# Editing an antibody Fv against a TfoX N-terminal domain protein

Our target is a TfoX N-terminal domain-containing protein from Alphaproteobacteria.

Target sequence: MGHDPKELQTVMAAACPPDLELGFRPMFGGIMGYAAGQAFASLSNVGLALKMTGADHAAMRAVPDVRPLRYEPDDPPSKSYLLVPDAMLSDRDSLRSWIARSAAGLKPTTRTPRKKLSEGK

Starting Fv, numbered sequentially along each chain: VH: EVQLVQSGAEVKKPGASVKVSCKASGYTFTNFYIHWVRQAPGQGLEWIGGINAGSGKPIYRRKFQGRVTMTADTSTSTVYMELSSLRSEDTAVYYCARLYEGAFGYWGQGTLVTVSS VL: DVQVTQSPSSLSASVGDRVTITCRSSQSDPDGFDNNLLSWYLHKPGKAPQLLIYEVSDRLSGVPDRFSGSGSGTDFTLTISSLQPEDFATYYCMQIDGNLVTFGQGTKVEIK

The two are predicted to dock like this:
């Protein structure tokens, strides 16, 4: 285990689908990844985990060595976050596909972006 | 089983300091922050700050900056919160807590600190 | 700084009633983020707070299914579908935004 959250951030950003805007925020020793303002990725010493819902959760669980996110053995496993295996971290095309599927499962924002025009700014 | 066990109740005079301990067990102490939350009588829950138990680096809520010091002792898996220049409004129950899934899933039993003349 | 406002401050209800408590985040960016790191707690005098709901809608193991959470954007709701005698308590929402933790001011639920 022993992953570095900043190294995971670099790997995730490099794999990111070109049309997806990623955001990252530090959170008490880890990094949370955001798409459209919604948290969907956990970057920690245990690895990179993606929030998966519905059929995509089941599909990702079927990938070898994928398991629910768990920060400690005695914590309950995450209901939605699935830990990306090391082999997938090295497989950019596979990782990109799962990032896209994770983000597609997020709820659409109900707010209209206010900034739709100010050029220069 | 995750457990956070705090030191006993304290009675202090205004102007003094208090140091409350929180001993953690059942998980990898150095992998988590320990947070401190208090509740004064008739008031809501108030986050004070937290400390990275591994690095010893604290983050304090701005209101408490300058009066609070948090430390961690990895040899005993214990964090300490010290609050100085005590006032009567610092009378509260002080809790330590650890995160689970972006929420405080684990809490200490609480430590009553009473500040009175 | 993020502010989190709960409504109502207190309420009285009978056993069996449906109770709704709301929580509004003042998120500083109005073009904003739907921050889903929001949780709900039950707090009784003399006891530590208890986590009920995390990540807006996920119930902690052992929490009865009469408790449910919903919401998005800046507006979040805790619902108790059929209030029980043991549910009289003060309820708090809490949001994490980066390295900042903010509690709502609390909602006291009194059973008639």
């Amino acid at each position: 285990m022993g992953h570095d959250p900043k190294e995971l951030q670099t790997v995730m950003a490099a794999a990111c689908p070109p049309d997806l805007e990623l955001g990252f925020r530090p959170m008490f020793g880890g990094i949370m990844g955001y798409a459209a303002g919604q948290a969907f990725a956990s970057l920690s010493n245990v690895g990179l985990a993606l929030k998966m819902t519905g059929a995509d959760h089941a599909a990702m669980r079927a990938v070898p060595d994928v398991r629910p996110l768990r920060y400690e053995p005695d914590d309950p496993p995450s209901k939605s976050y699935l830990l990306v295996p090391d082999a997938m971290l090295s497989d950019r095309d596979s990782l990109r596909s799962w990032i896209a599927r994770s983000a597609a499962g997020l709820k659409p924002t109900t707010r209209t972006p206010r900034k739709k025009l100010s050029e220069g700014k | 089983e995750v457990q956070l066990v705090q030191s006993g109740a304290e009675v202090k005079k205004p102007g003094a300091s208090v140091k409350v301990s929180c001993k953690a067990s059942g998980y990898t102490f150095t992998n988590f922050y320990i947070h401190w939350v208090r509740q004064a009588p008739g008031q809501g829950l108030e986050w004070i700050g937290g400390i990275n138990a591994g690095s010893g680096k604290p983050i304090y809520r701005r209101k408490f900056q300058g009066r609070v010091t948090m430390t961690a002792d990895t040899s005993t898996s214990t964090v300490y919160m010290e609050l100085s220049s005590l006032r009567s409004e610092d009378t509260a129950v002080y809790y330590c807590a650890r995160l689970y899934e972006g929420a405080f899933g684990y809490w200490g039993q609480g430590t009553l600190v009473t500040v009175s003349s | 700084d993020v502010q989190v406002t709960q409504s109502p401050s207190s309420l009285s209800a009978s056993v069996g009633d449906r109770v709704t408590i709301t929580c509004r985040s003042s998120q500083s960016d109005p073009d904003g983020f739907d921050n889903n790191l929001l949780s709900w707690y039950l707090h009784k005098p003399g006891k530590a707070p208890q986590l009920l709901i995390y990540e807006v809608s996920d119930r902690l193991s052992g929490v009865p299914d009469r408790f449910s959470g919903s919401g998005s954007g800046t507006d979040f709701t805790l619902t108790i579908s059929s209030l029980q005698p043991e549910d009289f308590a003060t309820y708090y929402c809490m949001q994490i935004d980066g390295n900042l933790v903010t509690f709502g001011q609390g909602t006291k639920v009194e059973i008639k």

Every structure here is predicted, and every outcome is computed from those structures rather than measured.

## The hydrophobic contacts and their charged neighbours

We begin with VH F32Y + VL D97W. VH F32, in CDR-H1, rests against target Y71 and E72, while VL D97, in CDR-L3, forms a salt bridge with target R25.

The modelled interface deteriorates sharply, and the Fv can no longer be placed reliably on the target. Trading a salt bridge for a bulky indole is a plausible cause, but the edits arrive together, so we cannot blame either alone. We keep the starting design.

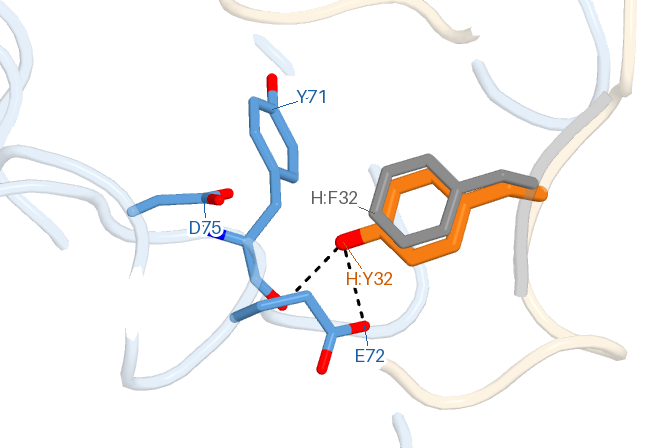
VH F32Y beside target Y71, E72 and D75, with the old side chain in gray, the new one in orange and target residues in blue. Throughout, dashed lines are the polar contacts of just the one model drawn; the description keeps to bonds found in a majority of the models.

Step two is VH L99I, in CDR-H3. This leucine is one of several side chains from both chains that surround target F28.

The modelled interface deteriorates, and we drop the edit. Isoleucine finds no lasting contact with the target, although VL D34 gains a hydrogen bond to target T109. The two side chains are the same size, so shape probably matters: branching closer to the backbone may spoil the fit against the ring.

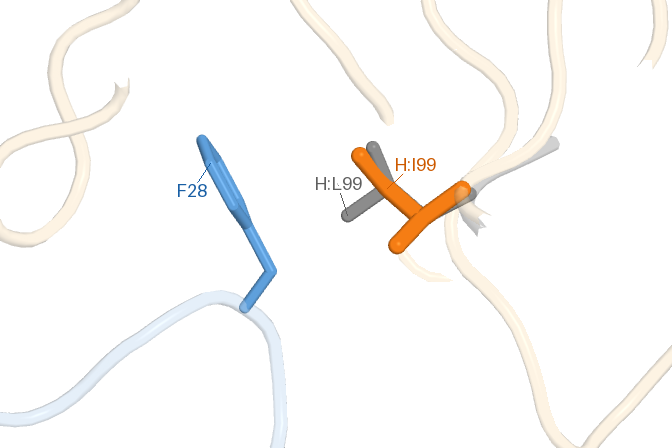
VH L99I beside target F28.

Step three takes us to CDR-L3 with VL N99I. The asparagine lies against target F28 and hydrogen-bonds to its backbone.

Here too the modelled interface deteriorates, so the asparagine stays. Isoleucine touches target M27 and F28, but its side chain cannot make the hydrogen bond. Elsewhere, VL D29 pairs with target R25 and VL D34 bonds to target T109, while VH Y100 loses its packing against target D75. The likely lesson is that extra hydrophobic contact does not repay the lost bond to the backbone.

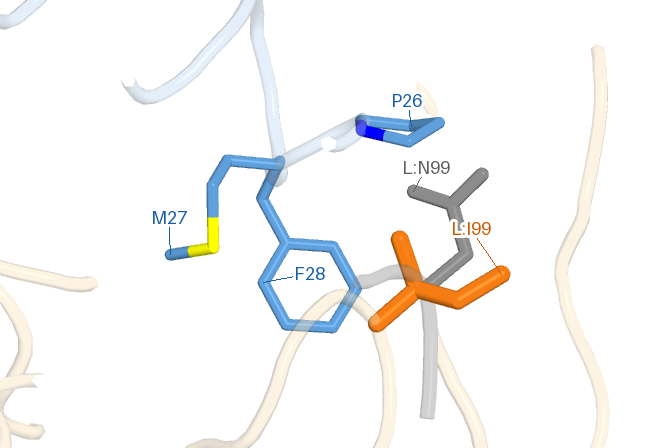
VL N99I beside target P26, M27 and F28.

In step four we try VH R98K. This CDR-H3 arginine makes a salt bridge with D75, in a loop of the target.

The modelled interface deteriorates, and the edit is set aside. Lysine keeps the charge but holds no steady partner. VH Y106 also loses its hydrogen bond to target D75, and VL I96 loses target F28, though VL D34 reaches target T109 and VL L37 meets target M32. Arginine's flat guanidinium group seems to offer a reach and bonding geometry that charge alone cannot supply.

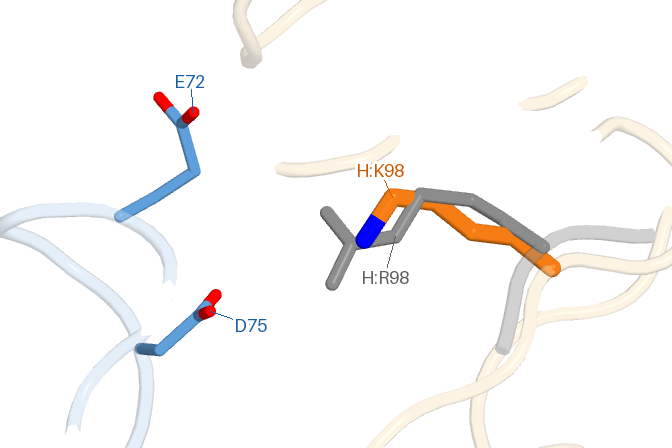
VH R98K beside target E72 and D75.

Step five revisits both positions with VH R98S + VL N99L, replacing the arginine that pairs with target D75 and the asparagine that bonds to the backbone of target F28.

We see a large deterioration in the modelled interface, with no dependable binding arrangement, and we keep neither edit. Serine is short and neutral, and leucine has no polar side-chain group. Losing both polar links would fit the previous two steps, though we cannot apportion the damage.

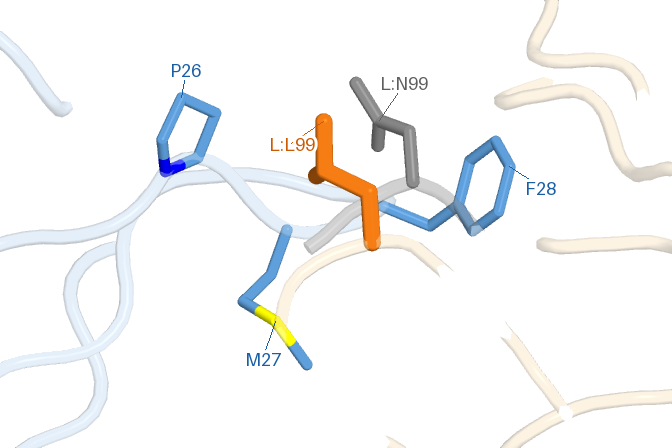
VL N99L beside target P26, M27 and F28.

Step six is VH Y100G. This CDR-H3 tyrosine lies along target D75 and P76 and hydrogen-bonds to the proline's backbone.

The modelled interface deteriorates severely, leaving the starting design as the running best. There is no trustworthy placement to inspect. Aromatic rings often stack well on proline, so glycine presumably removes a useful surface, and it may also loosen the loop.

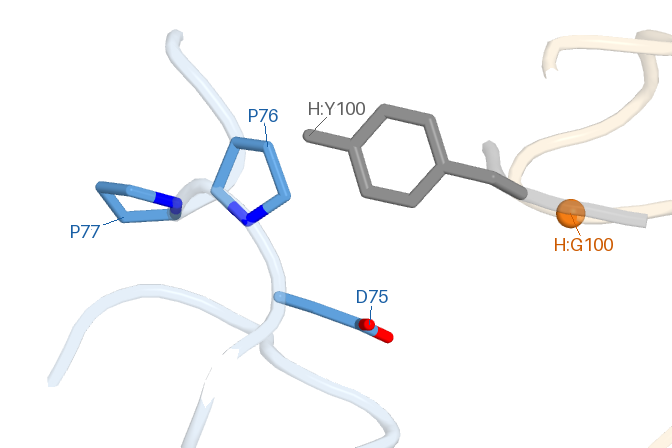
VH Y100G beside target D75, P76 and P77.

## The VL loops and the target's strands

Step seven combines VL L37E + VL D58E. VL L37, in CDR-L1, sits against target M27, and VL D58, in CDR-L2, only grazes target K79.

The modelled interface is essentially unchanged, and neither edit is carried forward. VL E37 still meets target M27, perhaps through its methylene groups, and VL E58 still only brushes target K79. With so little changing in the contacts, a level result is reasonable.

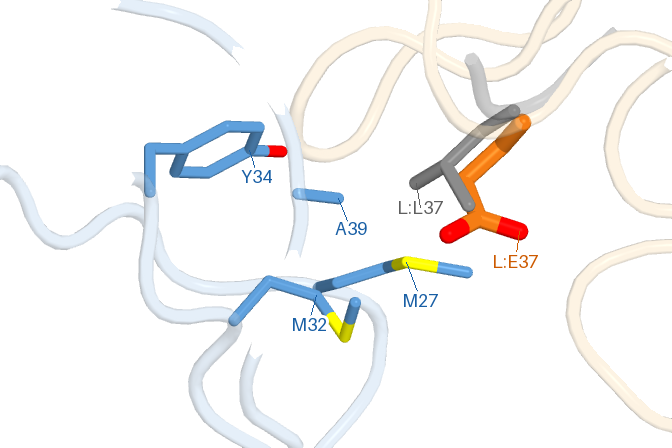
VL L37E beside target M27, M32, Y34 and A39.

Step eight changes neighbours in CDR-L1: VL F33Y + VL D34G. The phenylalanine rests on target G37, and the aspartate makes only glancing contact with target G37 and R111.

The modelled interface improves, and this design becomes the running best. VL Y33 now lies against target G23, R25 and Y34, VL G34 skims target G37, and VL D29 gains a salt bridge with target R25. Glycine may let the loop settle differently, or tyrosine may prefer the new site. We can credit only the pair.

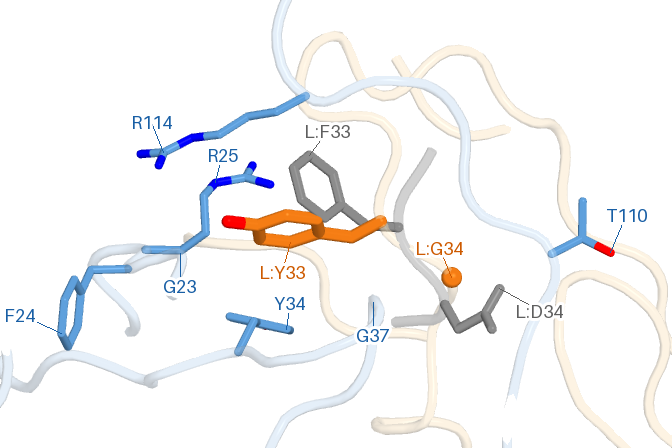
VL F33Y + VL D34G among target residues including G23, R25, Y34 and G37.

On that background, step nine makes VL G98M. This CDR-L3 glycine hovers at the edge of contact with target R25 through F28.

Again the modelled interface improves, and the methionine joins the running best. It settles against target R25 and P26, suggesting that a flexible hydrophobic side chain fills space that glycine left open. CDR-L1 adjusts as well. The backbone of VL D31 bonds to target R111, and VL Y33 leaves its previous partners to touch target A36 and hydrogen-bond to target E21.

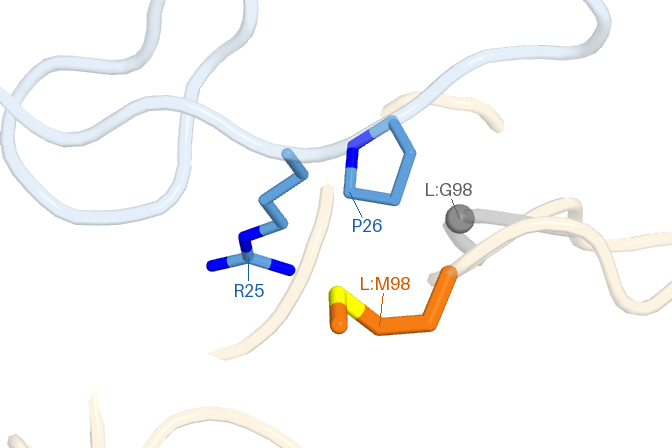
VL G98M beside target R25 and P26.

## The pocket between VH and VL

Step ten is VH H35A. The histidine, in CDR-H1, forms part of the wall around target F28.

The modelled interface deteriorates greatly, so we retain the histidine. Alanine makes no consistent contact, and VH W47 and VH I59 lose their hold on target F28 too. Farther away, VL Y33 loses its bond to target E21. The histidine therefore appears to help seat the target's ring against the rest of the pocket.

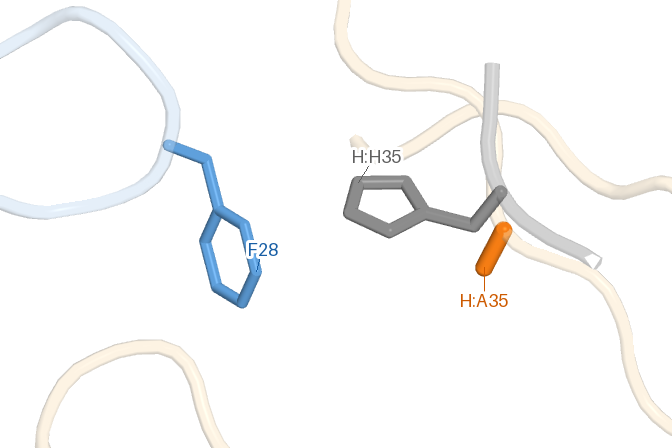
VH H35A beside target F28.

Across the pocket, step eleven tries VL N99Y. In the running best, this asparagine touches target P26 and F28 and hydrogen-bonds to the backbone of target M27 and F28.

A steep deterioration of the modelled interface follows, and the edit is discarded. Tyrosine contacts target P26, M27 and F28, but the backbone bonds vanish. VH I59 loses target F28, and VL Y33 shifts from target E21 and A36 back to R25 and Y34. As with isoleucine and leucine, what seems to be missing is a compact amide that fits against the target's backbone.

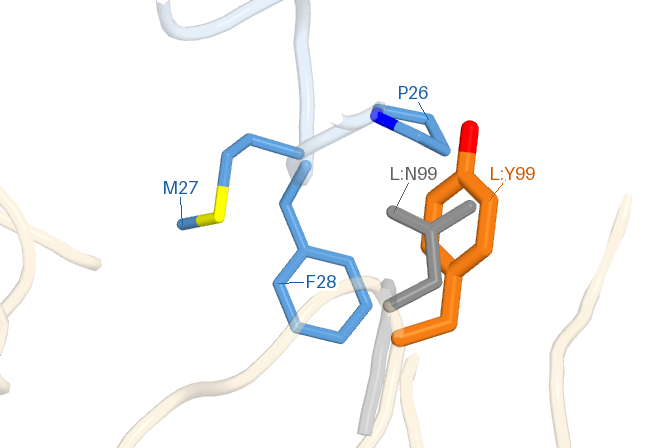
VL N99Y beside target P26, M27 and F28.

## CDR-H1 and CDR-L1

Step twelve is VH F32H, replacing the phenylalanine that leans on target Y71 and E72.

The modelled interface improves, and we carry the histidine forward. It stays against target E72 and adds a hydrogen bond to it, while the contact with target Y71 fades. VH N31 gives up its own bond to target E72, and VL Y33 picks up target T109. A compact ring that donates a hydrogen bond plausibly suits this acidic neighbour. Tyrosine is a longer donor, but we saw it only alongside VL D97W, so we cannot judge it separately.

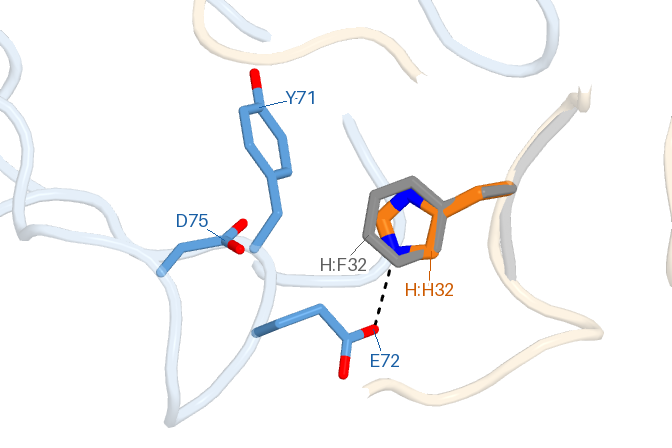
VH F32H beside target Y71, E72 and D75.

Step thirteen is VL D31G. This aspartate sits near the like charge of target E21, while its backbone hydrogen-bonds to target R111.

The modelled interface holds steady, and the running best stands. Glycine preserves the backbone bond, and VL Y33 gains contact with target G37. Perhaps the repulsion is mild, or its relief is offset by a more flexible loop.

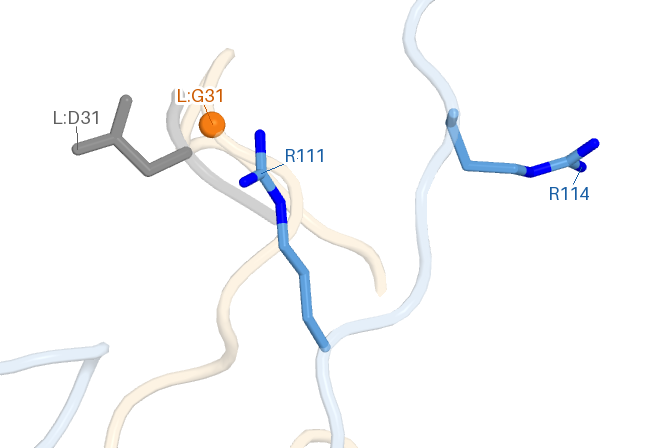
VL D31G beside target R111 and R114.

In step fourteen, VL D29E lengthens an acidic side chain that forms a salt bridge with target R25.

We find no appreciable change in the modelled interface, and the aspartate stays. Glutamate scarcely reaches target R25, VL L37 loses target Y34, and VL E55 loses its bond to target Y81. Meanwhile, VL D31 is no longer close to target E21, and VL Y33 touches target G37. These shifts may cancel, but the contacts do not clearly explain the result.

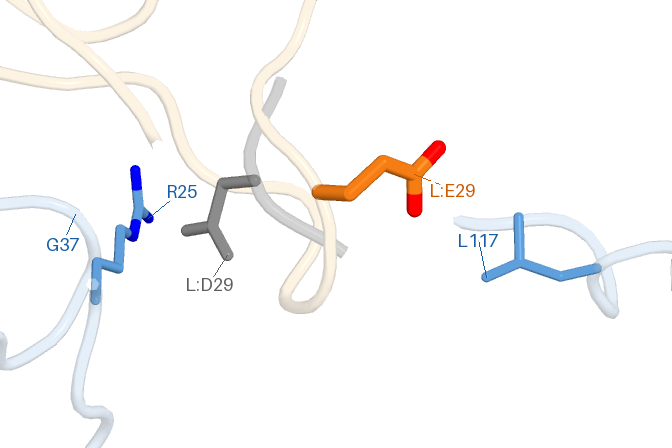
VL D29E beside target R25, G37 and L117.

Step fifteen pairs VH Y33F + VL L100S. The VH tyrosine presses against target F28, which the leucine, over in CDR-L3, hardly reaches.

The modelled interface stays about the same, and we adopt neither edit. VH F33 maintains the ring contact, VL S100 remains marginal, and VL L37 loses target Y34. This suggests that the ring at VH 33 matters more than its hydroxyl.

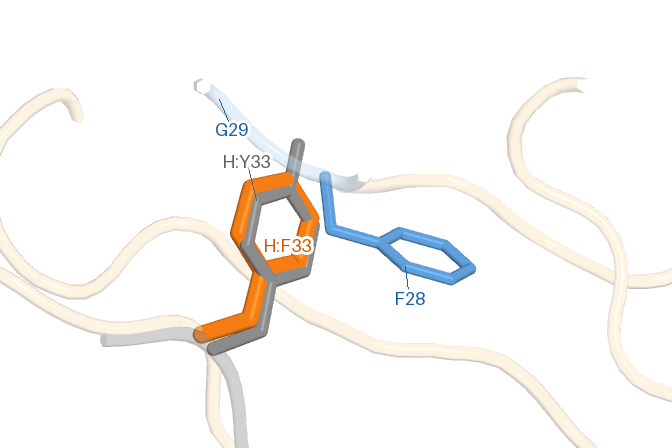
VH Y33F beside target F28 and G29.

## The whole interface

The best design overall comes from step twelve and carries VH F32H + VL F33Y + VL D34G + VL G98M. Its modelled interface is confidently predicted and greatly improved over the start.

Its sequences are: VH: EVQLVQSGAEVKKPGASVKVSCKASGYTFTNHYIHWVRQAPGQGLEWIGGINAGSGKPIYRRKFQGRVTMTADTSTSTVYMELSSLRSEDTAVYYCARLYEGAFGYWGQGTLVTVSS VL: DVQVTQSPSSLSASVGDRVTITCRSSQSDPDGYGNNLLSWYLHKPGKAPQLLIYEVSDRLSGVPDRFSGSGSGTDFTLTISSLQPEDFATYYCMQIDMNLVTFGQGTKVEIK

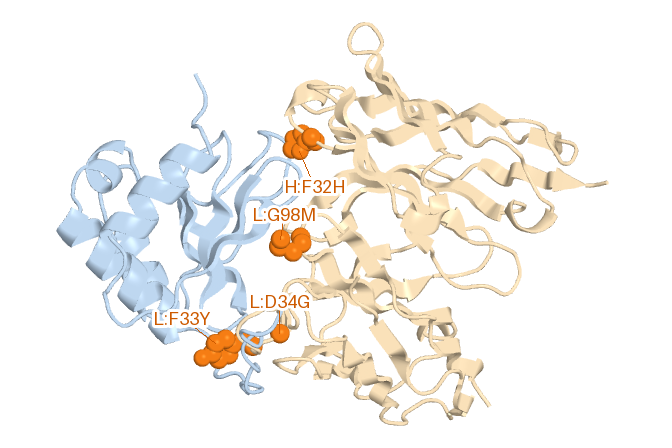
The whole final complex, with the target in pale blue, the binder in pale orange and side chains that differ from the start as orange spheres.

So what does this target want from a binder? The predictions favor a close-fitting, largely hydrophobic pocket for target F28, built from VH Y33, H35, W47, I59 and L99 with VL I96 and V101. Beside it, they favor asparagine at VL 99 to bond with the target's backbone.

Along the target loop from E72 to S78, they favor histidine at VH 32, arginine at VH 98 and tyrosine at VH 100, supported by hydrogen bonds from VH T28, E101 and Y106. Around target R25, the preferred arrangement combines the acidic VL D29 and D97 with methionine at VL 98, plus the tyrosine and glycine pair at VL 33 and 34.

The substitutions tried at VH 33 and at VL 29, 31, 37, 58 and 100, some only in pairs, are tolerated without gain. For predicted binding, avoid shrinking or reshaping the pocket wall, replacing the VL N99 amide with a hydrophobic or aromatic group, stripping away the VH Y100 side chain, or assuming that lysine can stand in for VH R98.